# Editing a minibinder against a fimbrial protein

The target is a fimbrial protein from Enterobacteriaceae.

Target sequence: MKRNKRLFFASALMIAFPLASQAEDLNVDFTANVLATTCSMSIASLDGSTVTGNAASGYTLSFGDVGMDKIALKSAESEKNFKFVANECSASLTNISTKLASSQSASGNYIKNESTATDAATNVGMGFKRKSTSGDTWLTPGSGQIDWTQAERDASTVEMTVALRELTDGAGTMGAFSAKATFDFTYQ

Starting binder sequence: GKPKSPDDNGPDLEVEGNLADKYTEEEKEEFYQTPEMQKVAKENGLSPNDQHLIFDMYQNVKAADPGMSKLDQIKEAHKIVMEKWKQ

Structure prediction before any mutation:
């Protein structure tokens, strides 16, 4: 008699519970939290600089011919402007950070000349900063970072300066210059 | 958000140039001492830095028009320098 009552009772309970529980399968709100936040980043000329290439082939900024005296004097001719342009950013974007990557050619705040030409310039490197940064203050390769302001995110751009500098004042020599900078972007 | 893969860390920038000291200090000093350069410098109140920029431009003017007198080459170089840096 006691076993039949429990079996009888158990059948009624099982039917009632399954239907109520399954409404939470709505929680397959599933995908919203997995989307990556990204932009498509490009480099463009600014203030008449010569920037060529594209994301697929890489970008080149050319100083053309520049006097070592201009570099030694830290004159305007030793500096060029360019900009990062953020394209097709995710709607969820709240922050962009730009890091100057480490380089095997780094020396202090500069990336040294990487040219292998027989006539390669010596004791010369390049530094990077925001265009708005005054003075001789450069991002350190490997740790130097720009956190985009809201104004910069709204404009989808950061204005940058690259400069040629002597590694030791007075020690630069003439010749070919070529060096690569890698920028790492983090999106939030 | 998370960063892209290492292959998608954003654009690389190659920076290139030809770094020239086209002139010795002796050549620069010889030019600054010429009567023609001293005349243009005096008449226009030119600084040592202005005279340096003019020397560089003078070499380009001389190469382009070697038949022009030295004084006229220096005057043309001065004009170009002022147009380029007077901004």
């Amino acid at each position: 008699m006691k076993r039949n009552k429990r079996l009888f009772f158990a059948s009624a309970l099982m039917i009632a519970f399954p239907l109520a529980s399954q409404a939470e399968d709505l929680n397959v709100d599933f995908t919203a939290n997995v989307l990556a936040t990204t932009c498509s980043m490009s480099i463009a000329s600014l203030d008449g600089s010569t920037v060529t290439g594209n994301a697929a082939s890489g970008y080149t900024l050319s100083f053309g011919d520049v006097g070592m005296d201009k570099i030694a004097l830290k004159s305007a001719e030793s500096e060029k402007n360019f900009k990062f342009v953020a394209n097709e950013c995710s709607a969820s974007l709240t922050n962009i950070s730009t890091k100057l990557a480490s380089s095997q050619s780094a020396s202090g705040n500069y990336i040294k000349n990487e040219s292998t030409a027989t006539d390669a310039a010596t004791n010369v490197g390049m530094g990077f900063k925001r265009k708005s940064t005054s003075g001789d203050t450069w991002l350190t390769p490997g740790s130097g970072q720009i956190d985009w302001t809201q104004a910069e995110r709204d404009a989808s751009t950061v204005e940058m300066t690259v400069a040629l500098r002597e590694l030791t004042d007075g020690a630069g020599t003439m010749g070919a210059f070529s060096a690569k900078a890698t920028f790492d972007f983090t999106y939030q | 958000g998370k960063p892209k893969s290492p292959d998608d860390n954003g654009p690389d920038l190659e920076v290139e140039g030809n770094l020239a000291d086209k002139y010795t200090e002796e050549e620069k000093e010889e030019f600054y001492q010429t009567p023609e350069m001293q005349k243009v410098a005096k008449e226009n109140g030119l600084s040592p830095n202005d005279q340096h920029l003019i020397f560089d431009m003078y070499q380009n003017v001389k190469a382009a028009d070697p038949g022009m007198s030295k004084l006229d080459q220096i005057k043309e170089a001065h004009k170009i320098v002022m147009e380029k840096w007077k901004q």

Every structure and effect described here comes from computational prediction, not from measurement.

## Candidate 1: W85K

W85K leaves predicted stability essentially unchanged. Neither tryptophan nor lysine at this position in binder helix 4 holds a steady contact with the target. The starting design remains the template, the best design so far and the basis for the next candidate.

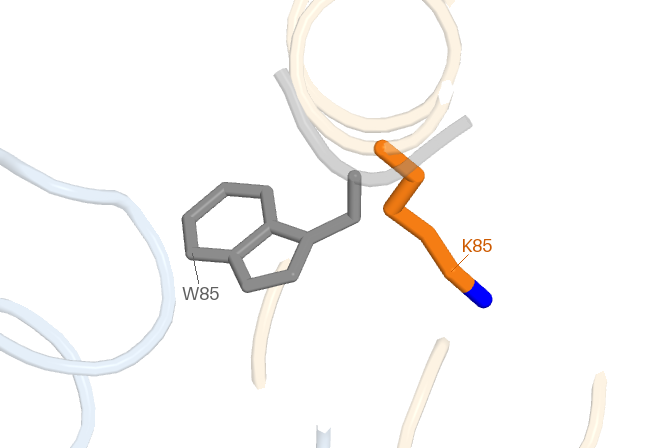
W85K, with the old side chain (gray) overlaid on the new (orange); target residues, blue in close-ups, are too distant to appear. In every panel, a dashed line is a polar contact in that particular model; a bond that most other predictions lack is treated as absent in the text.

## Candidate 2: K22P

K22P is predicted neither to stabilize nor to destabilize the complex. In this binder loop, proline rests against target Gly67 where lysine had no lasting partner, but the contact brings no evident benefit. The template stays.

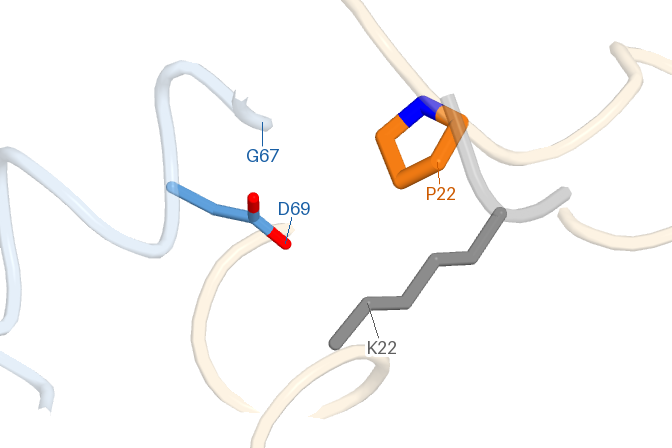
K22P near target Gly67 and Asp69, with the old binder overlaid on the new pose.

## Candidate 3: E16K

Reversing a charge with E16K makes little predicted difference, and the edit is not kept. Lysine loses glutamate's packing against target Ser62 but still touches Thr60. The binder strand also keeps its backbone hydrogen bonds to target Leu61 and Phe63, which may explain the tolerance.

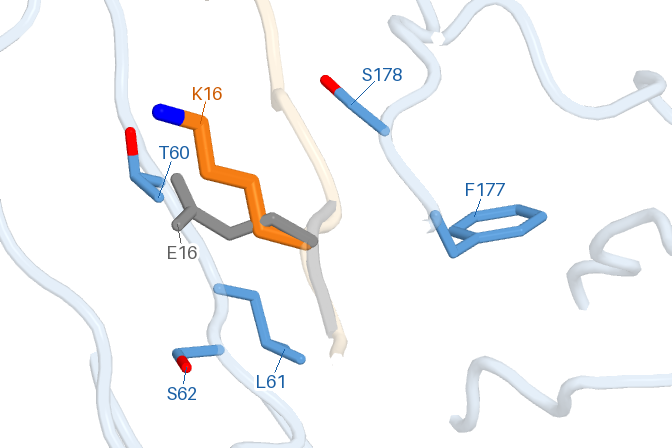
E16K beside target Thr60, Leu61 and Ser62.

## Candidate 4: H52K and N60E

Together, H52K and N60E are predicted to stabilize the complex greatly. Both lie in binder helix 3. His52 only grazed target Asp69, whereas the longer lysine donates hydrogen bonds to the backbone of target Gly170 and Gly172.

Binder Asn60 had no steady partner. Its replacement forms a salt bridge with target Lys70 and packs against Leu73, although it also approaches the like charge of Asp69. The helix plausibly gains two polar anchors, whose separate contributions this pair cannot reveal. Both edits enter the template.

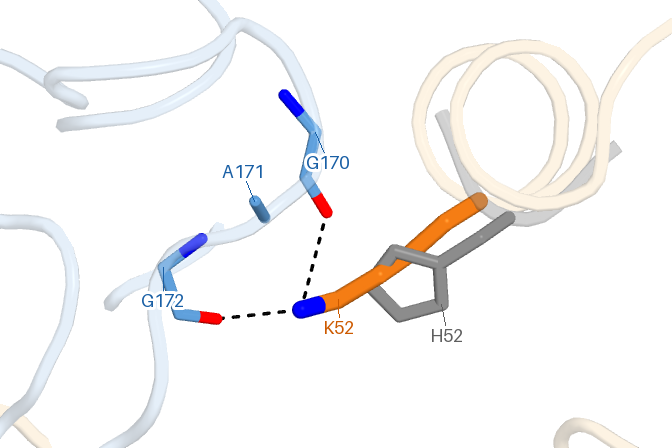
H52K near target Gly170, Ala171 and Gly172, with the old binder overlaid on the new pose.

## Candidate 5: K22P

On the new template, K22P is predicted to stabilize the complex, and it is carried forward. Proline packs against target Asp69, which lysine only brushed. Since the same edit was neutral earlier, proline's rigid ring may suit the loop only once helix 3 is anchored. An edit's value can depend on the rest of the binder.

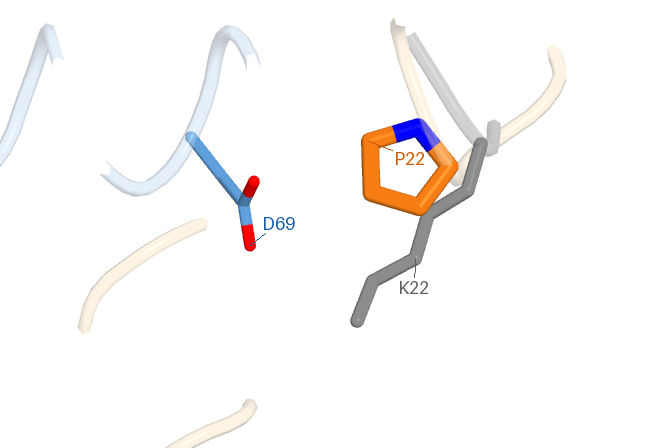
K22P beside target Asp69.

## Candidate 6: K2R

Predicted stability holds level with K2R, so the template is unchanged. Near the binder's N terminus, lysine only skimmed target Val34, and arginine finds no steady partner.

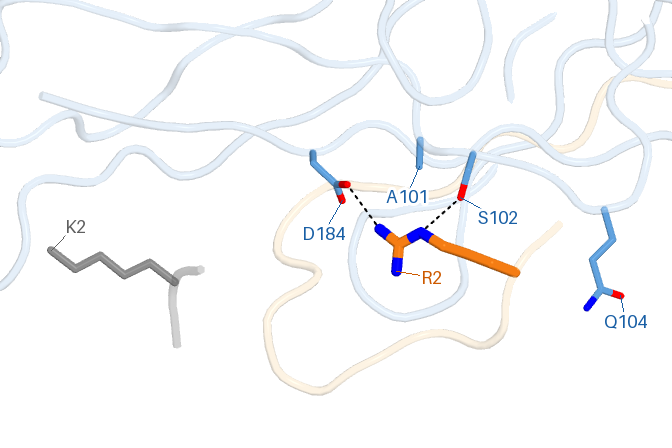
K2R near target Ala101, Ser102, Gln104 and Asp184, with the old binder overlaid on the new pose.

## Candidate 7: E16G and P22A

The pair E16G and P22A is predicted to destabilize the complex and is dropped. Binder Gly16 keeps the backbone hydrogen bonds but has no side chain to lay against target Thr60 and Ser62. Binder Ala22 scarcely reaches target Asp69. Both edits remove packing and allow more backbone freedom, so either could be responsible.

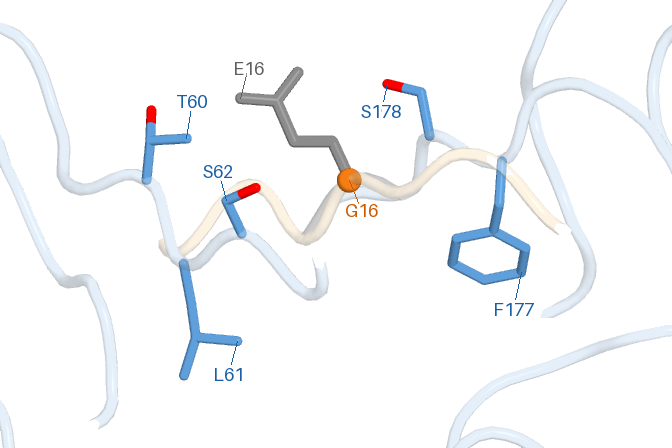
E16G beside target Thr60, Leu61 and Ser62.

## Candidate 8: P6T and L53M

Combining P6T with L53M is predicted to destabilize the complex, and neither is kept. In binder helix 3, Met53 retains leucine's contacts with target Asp169 and Gly170 but loses Ala72. Unlike proline, binder Thr6 engages target Ala36, Thr37 and Tyr187. Its loop neighbours also gain contacts, while binder Pro11 loses target Phe185. The losses may outweigh the gains, but the contacts do not clearly explain the result.

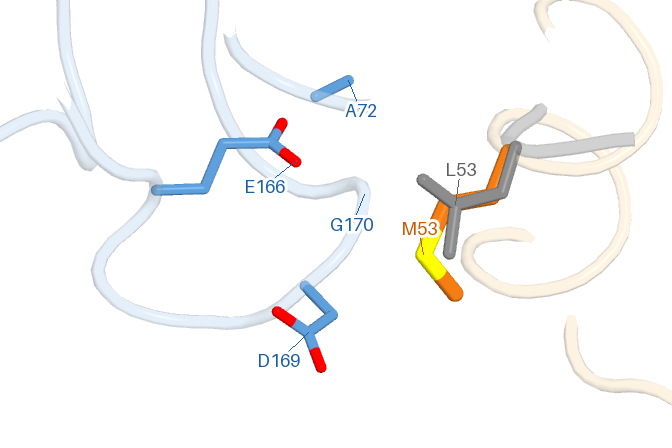
L53M among target Ala72, Glu166, Asp169 and Gly170.

## Candidate 9: E14W and K52E

A large destabilization is predicted for E14W with K52E, so the template stands. On the binder strand, Trp14 trades a hydrogen bond to target Ser178 for packing against Thr60, Ala179 and Lys180. Binder Glu52 cannot donate the hydrogen bonds that lysine gave to target Gly170 and Gly172. Losing that anchor is a plausible cause, although the bulky tryptophan may contribute.

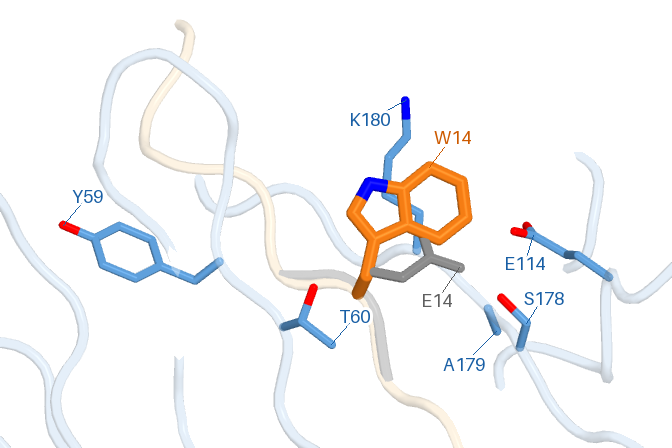
E14W near target Thr60, Ser178, Ala179 and Lys180.

## Candidate 10: D56Y and W85K

D56Y and W85K are jointly predicted to stabilize the complex, and both join the template. In binder helix 3, Tyr56 keeps aspartate's contacts with target Asp69 and Leu73 and adds Ala72. Binder Lys85 gives up the contacts that Trp85 had by now acquired with target Leu73, Lys74 and Asp169.

An aromatic ring covers nonpolar surface and removes a negative charge beside target Asp69, which could explain the gain. However, neither edit is tested alone on this template.

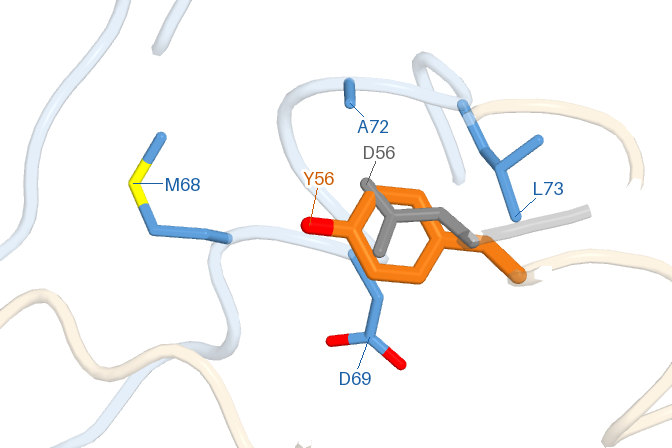
D56Y beside target Met68, Asp69, Ala72 and Leu73.

## Candidate 11: D7F and L13M

With D7F and L13M, predicted stability hardly moves, and the template stays. In the binder's opening loop, Asp7 grazed target Phe185, and phenylalanine makes no steady contact. On the strand, Met13 meets much the same hydrophobic pocket as leucine, including target Ile43, Leu61 and Phe82.

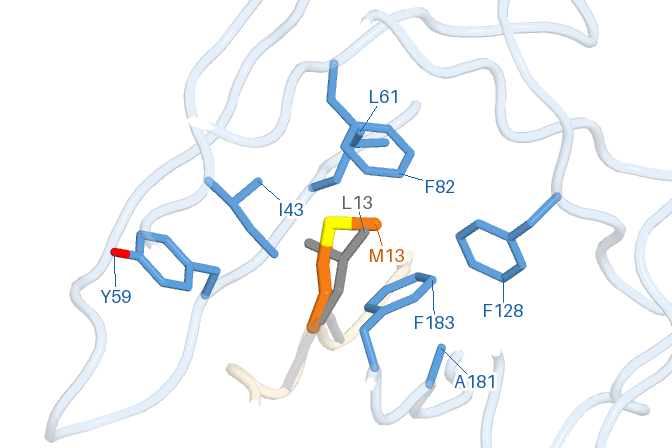
L13M among target Ile43, Tyr59, Leu61, Phe82 and Phe128.

## Candidate 12: D21Y and E60Q

D21Y with E60Q is predicted to destabilize the complex severely, and both are discarded. In the binder loop, Tyr21 keeps contact with target Met68 and Met174 and adds a hydrogen bond to the Gly172 backbone, while nearby binder Leu19 exchanges target Val66 for Ala121. Neutral Gln60 on the binder loses the salt bridge to target Lys70. That loss is a likely cause, though a disturbance from the tyrosine cannot be excluded.

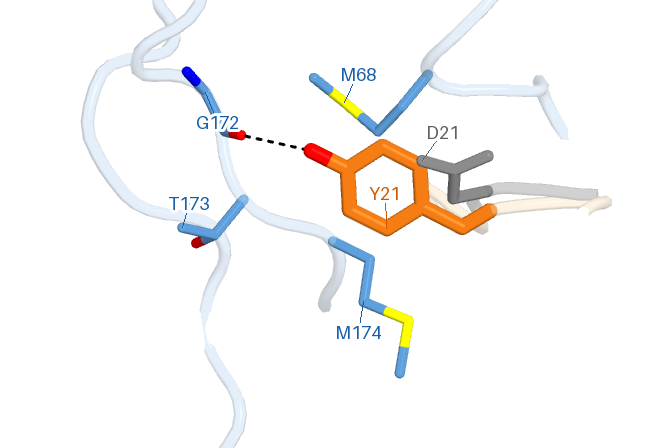
D21Y near target Met68, Gly172, Thr173 and Met174.

## Candidate 13: S5N

S5N has no appreciable predicted effect and is not retained. Neither side chain at this binder loop position engages the target consistently.

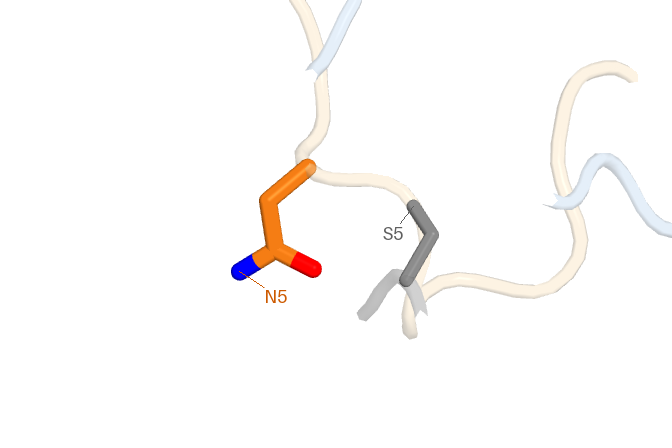
S5N, with the old binder overlaid on the new pose and no target residue near enough to draw.

## Candidate 14: D7A and L13I

The prediction for D7A with L13I is neutral, leaving the template as it is. Binder Ala7 loses a faint contact with target Phe185. Binder Ile13 stays in leucine's pocket, adding packing against target Ala181 and Phe183 while losing Thr60. This pocket appears to accept several medium-sized hydrophobic shapes.

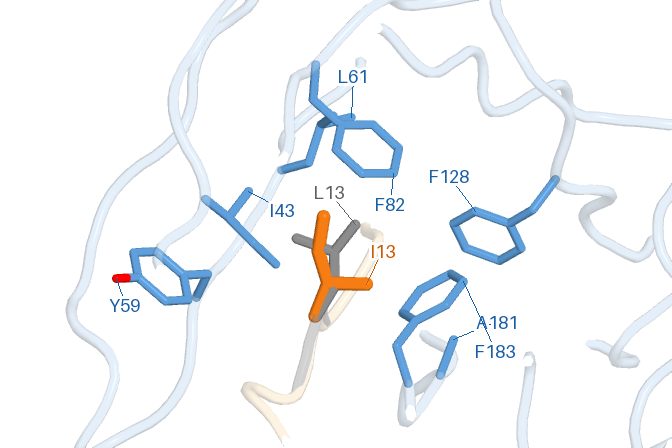
L13I among target Ile43, Leu61, Phe82, Ala181 and Phe183.

## Candidate 15: V15I and A20Q

V15I and A20Q are together predicted to stabilize the complex, and both enter the template. On the binder strand, Ile15 keeps valine's contacts with target Phe63, Met126 and Phe177 and also reaches Leu61, Phe128 and Val162. Its extra carbon may fill spare hydrophobic space.

Binder Gln20 preserves alanine's backbone hydrogen bonds to target Val66 and Met68 and adds packing against Asp65. Either edit, or both, could supply the gain.

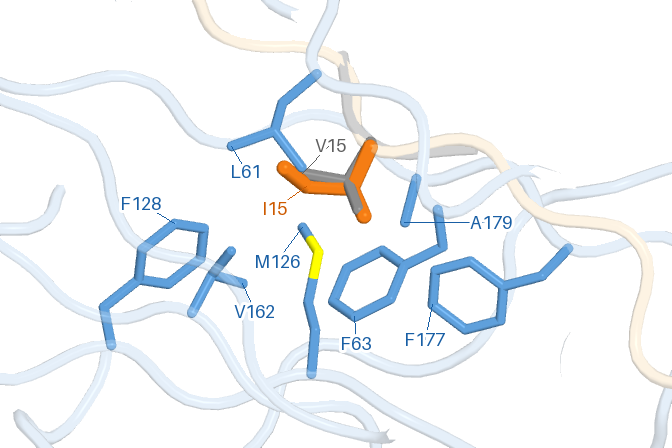
V15I among target Leu61, Phe63, Met126, Phe128, Val162 and Phe177.

## Candidate 16: E26K

No real change in stability is predicted for E26K, and the template keeps glutamate. This position in binder helix 1 makes no steady target contact with either charge.

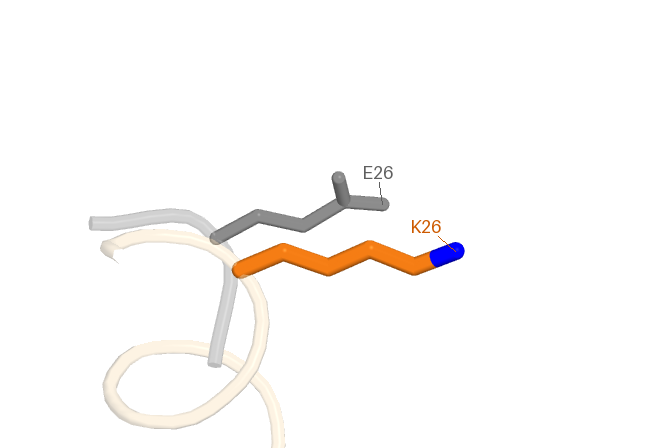
E26K, with no target residue near enough to draw.

## Candidate 17: E14D and Y56F

E14D and Y56F leave predicted stability about the same and are not adopted. The shorter Asp14 keeps the binder strand's backbone pairing but loses the hydrogen bond to target Ser178. Binder Phe56 touches target Asp69, Ala72 and Leu73, just as tyrosine does. Unless the edits offset each other, both that hydrogen bond and the tyrosine hydroxyl seem dispensable.

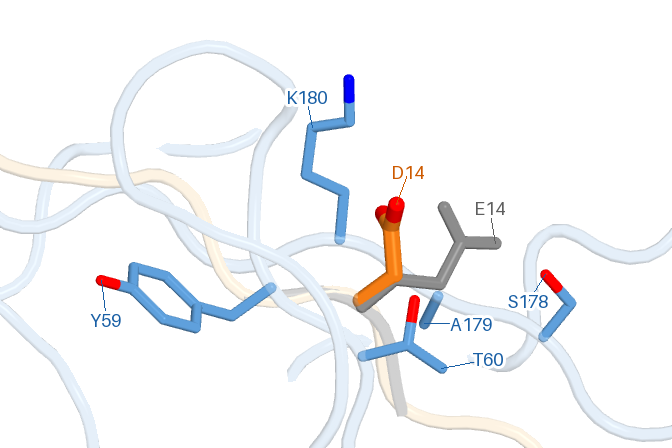
E14D near target Tyr59, Thr60, Ser178 and Lys180.

## The final design

The best design of the series is candidate 15, carrying V15I, A20Q, K22P, H52K, D56Y, N60E and W85K. Its interface is modelled with confidence, and its complex is predicted to be far more stable than the starting one.

Final binder sequence: GKPKSPDDNGPDLEIEGNLQDPYTEEEKEEFYQTPEMQKVAKENGLSPNDQKLIFYMYQEVKAADPGMSKLDQIKEAHKIVMEKKKQ

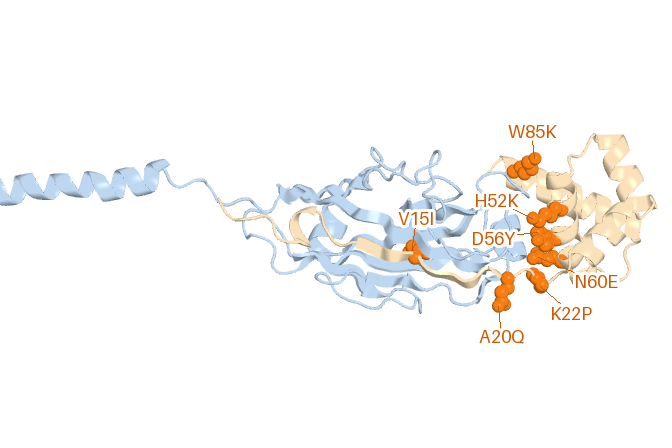
The final complex, with the target pale blue, the binder pale orange and side chains that differ from the start as orange spheres.

## What this target wants from a binder

The predictions favor a binder strand, spanning positions 12 to 20, whose backbone pairs with target strands on both sides. Hydrophobic side chains at binder positions 13, 15 and 19 fill the groove between them. Leucine, methionine and isoleucine all appear acceptable at 13, while Ile15 is favored in combination with Gln20. Just beyond the strand, Pro22 helps once the helix 3 anchors are present.

Binder helix 3 supplies a second contact surface. The favored combination is a hydrogen-bond-donating lysine at 52 for the backbone of target Gly170 and Gly172, an aromatic ring at 56 against target Ala72 and Leu73, and a negative charge at 60 facing target Lys70.

The predictions argue against reversing the binder's charge at 52, neutralizing 60, trimming 16 and 22 to small residues, or replacing Leu53 with methionine, although each warning rests on paired edits. Changes at binder positions with little target contact, such as 2, 5 and 26, offer no predicted gain.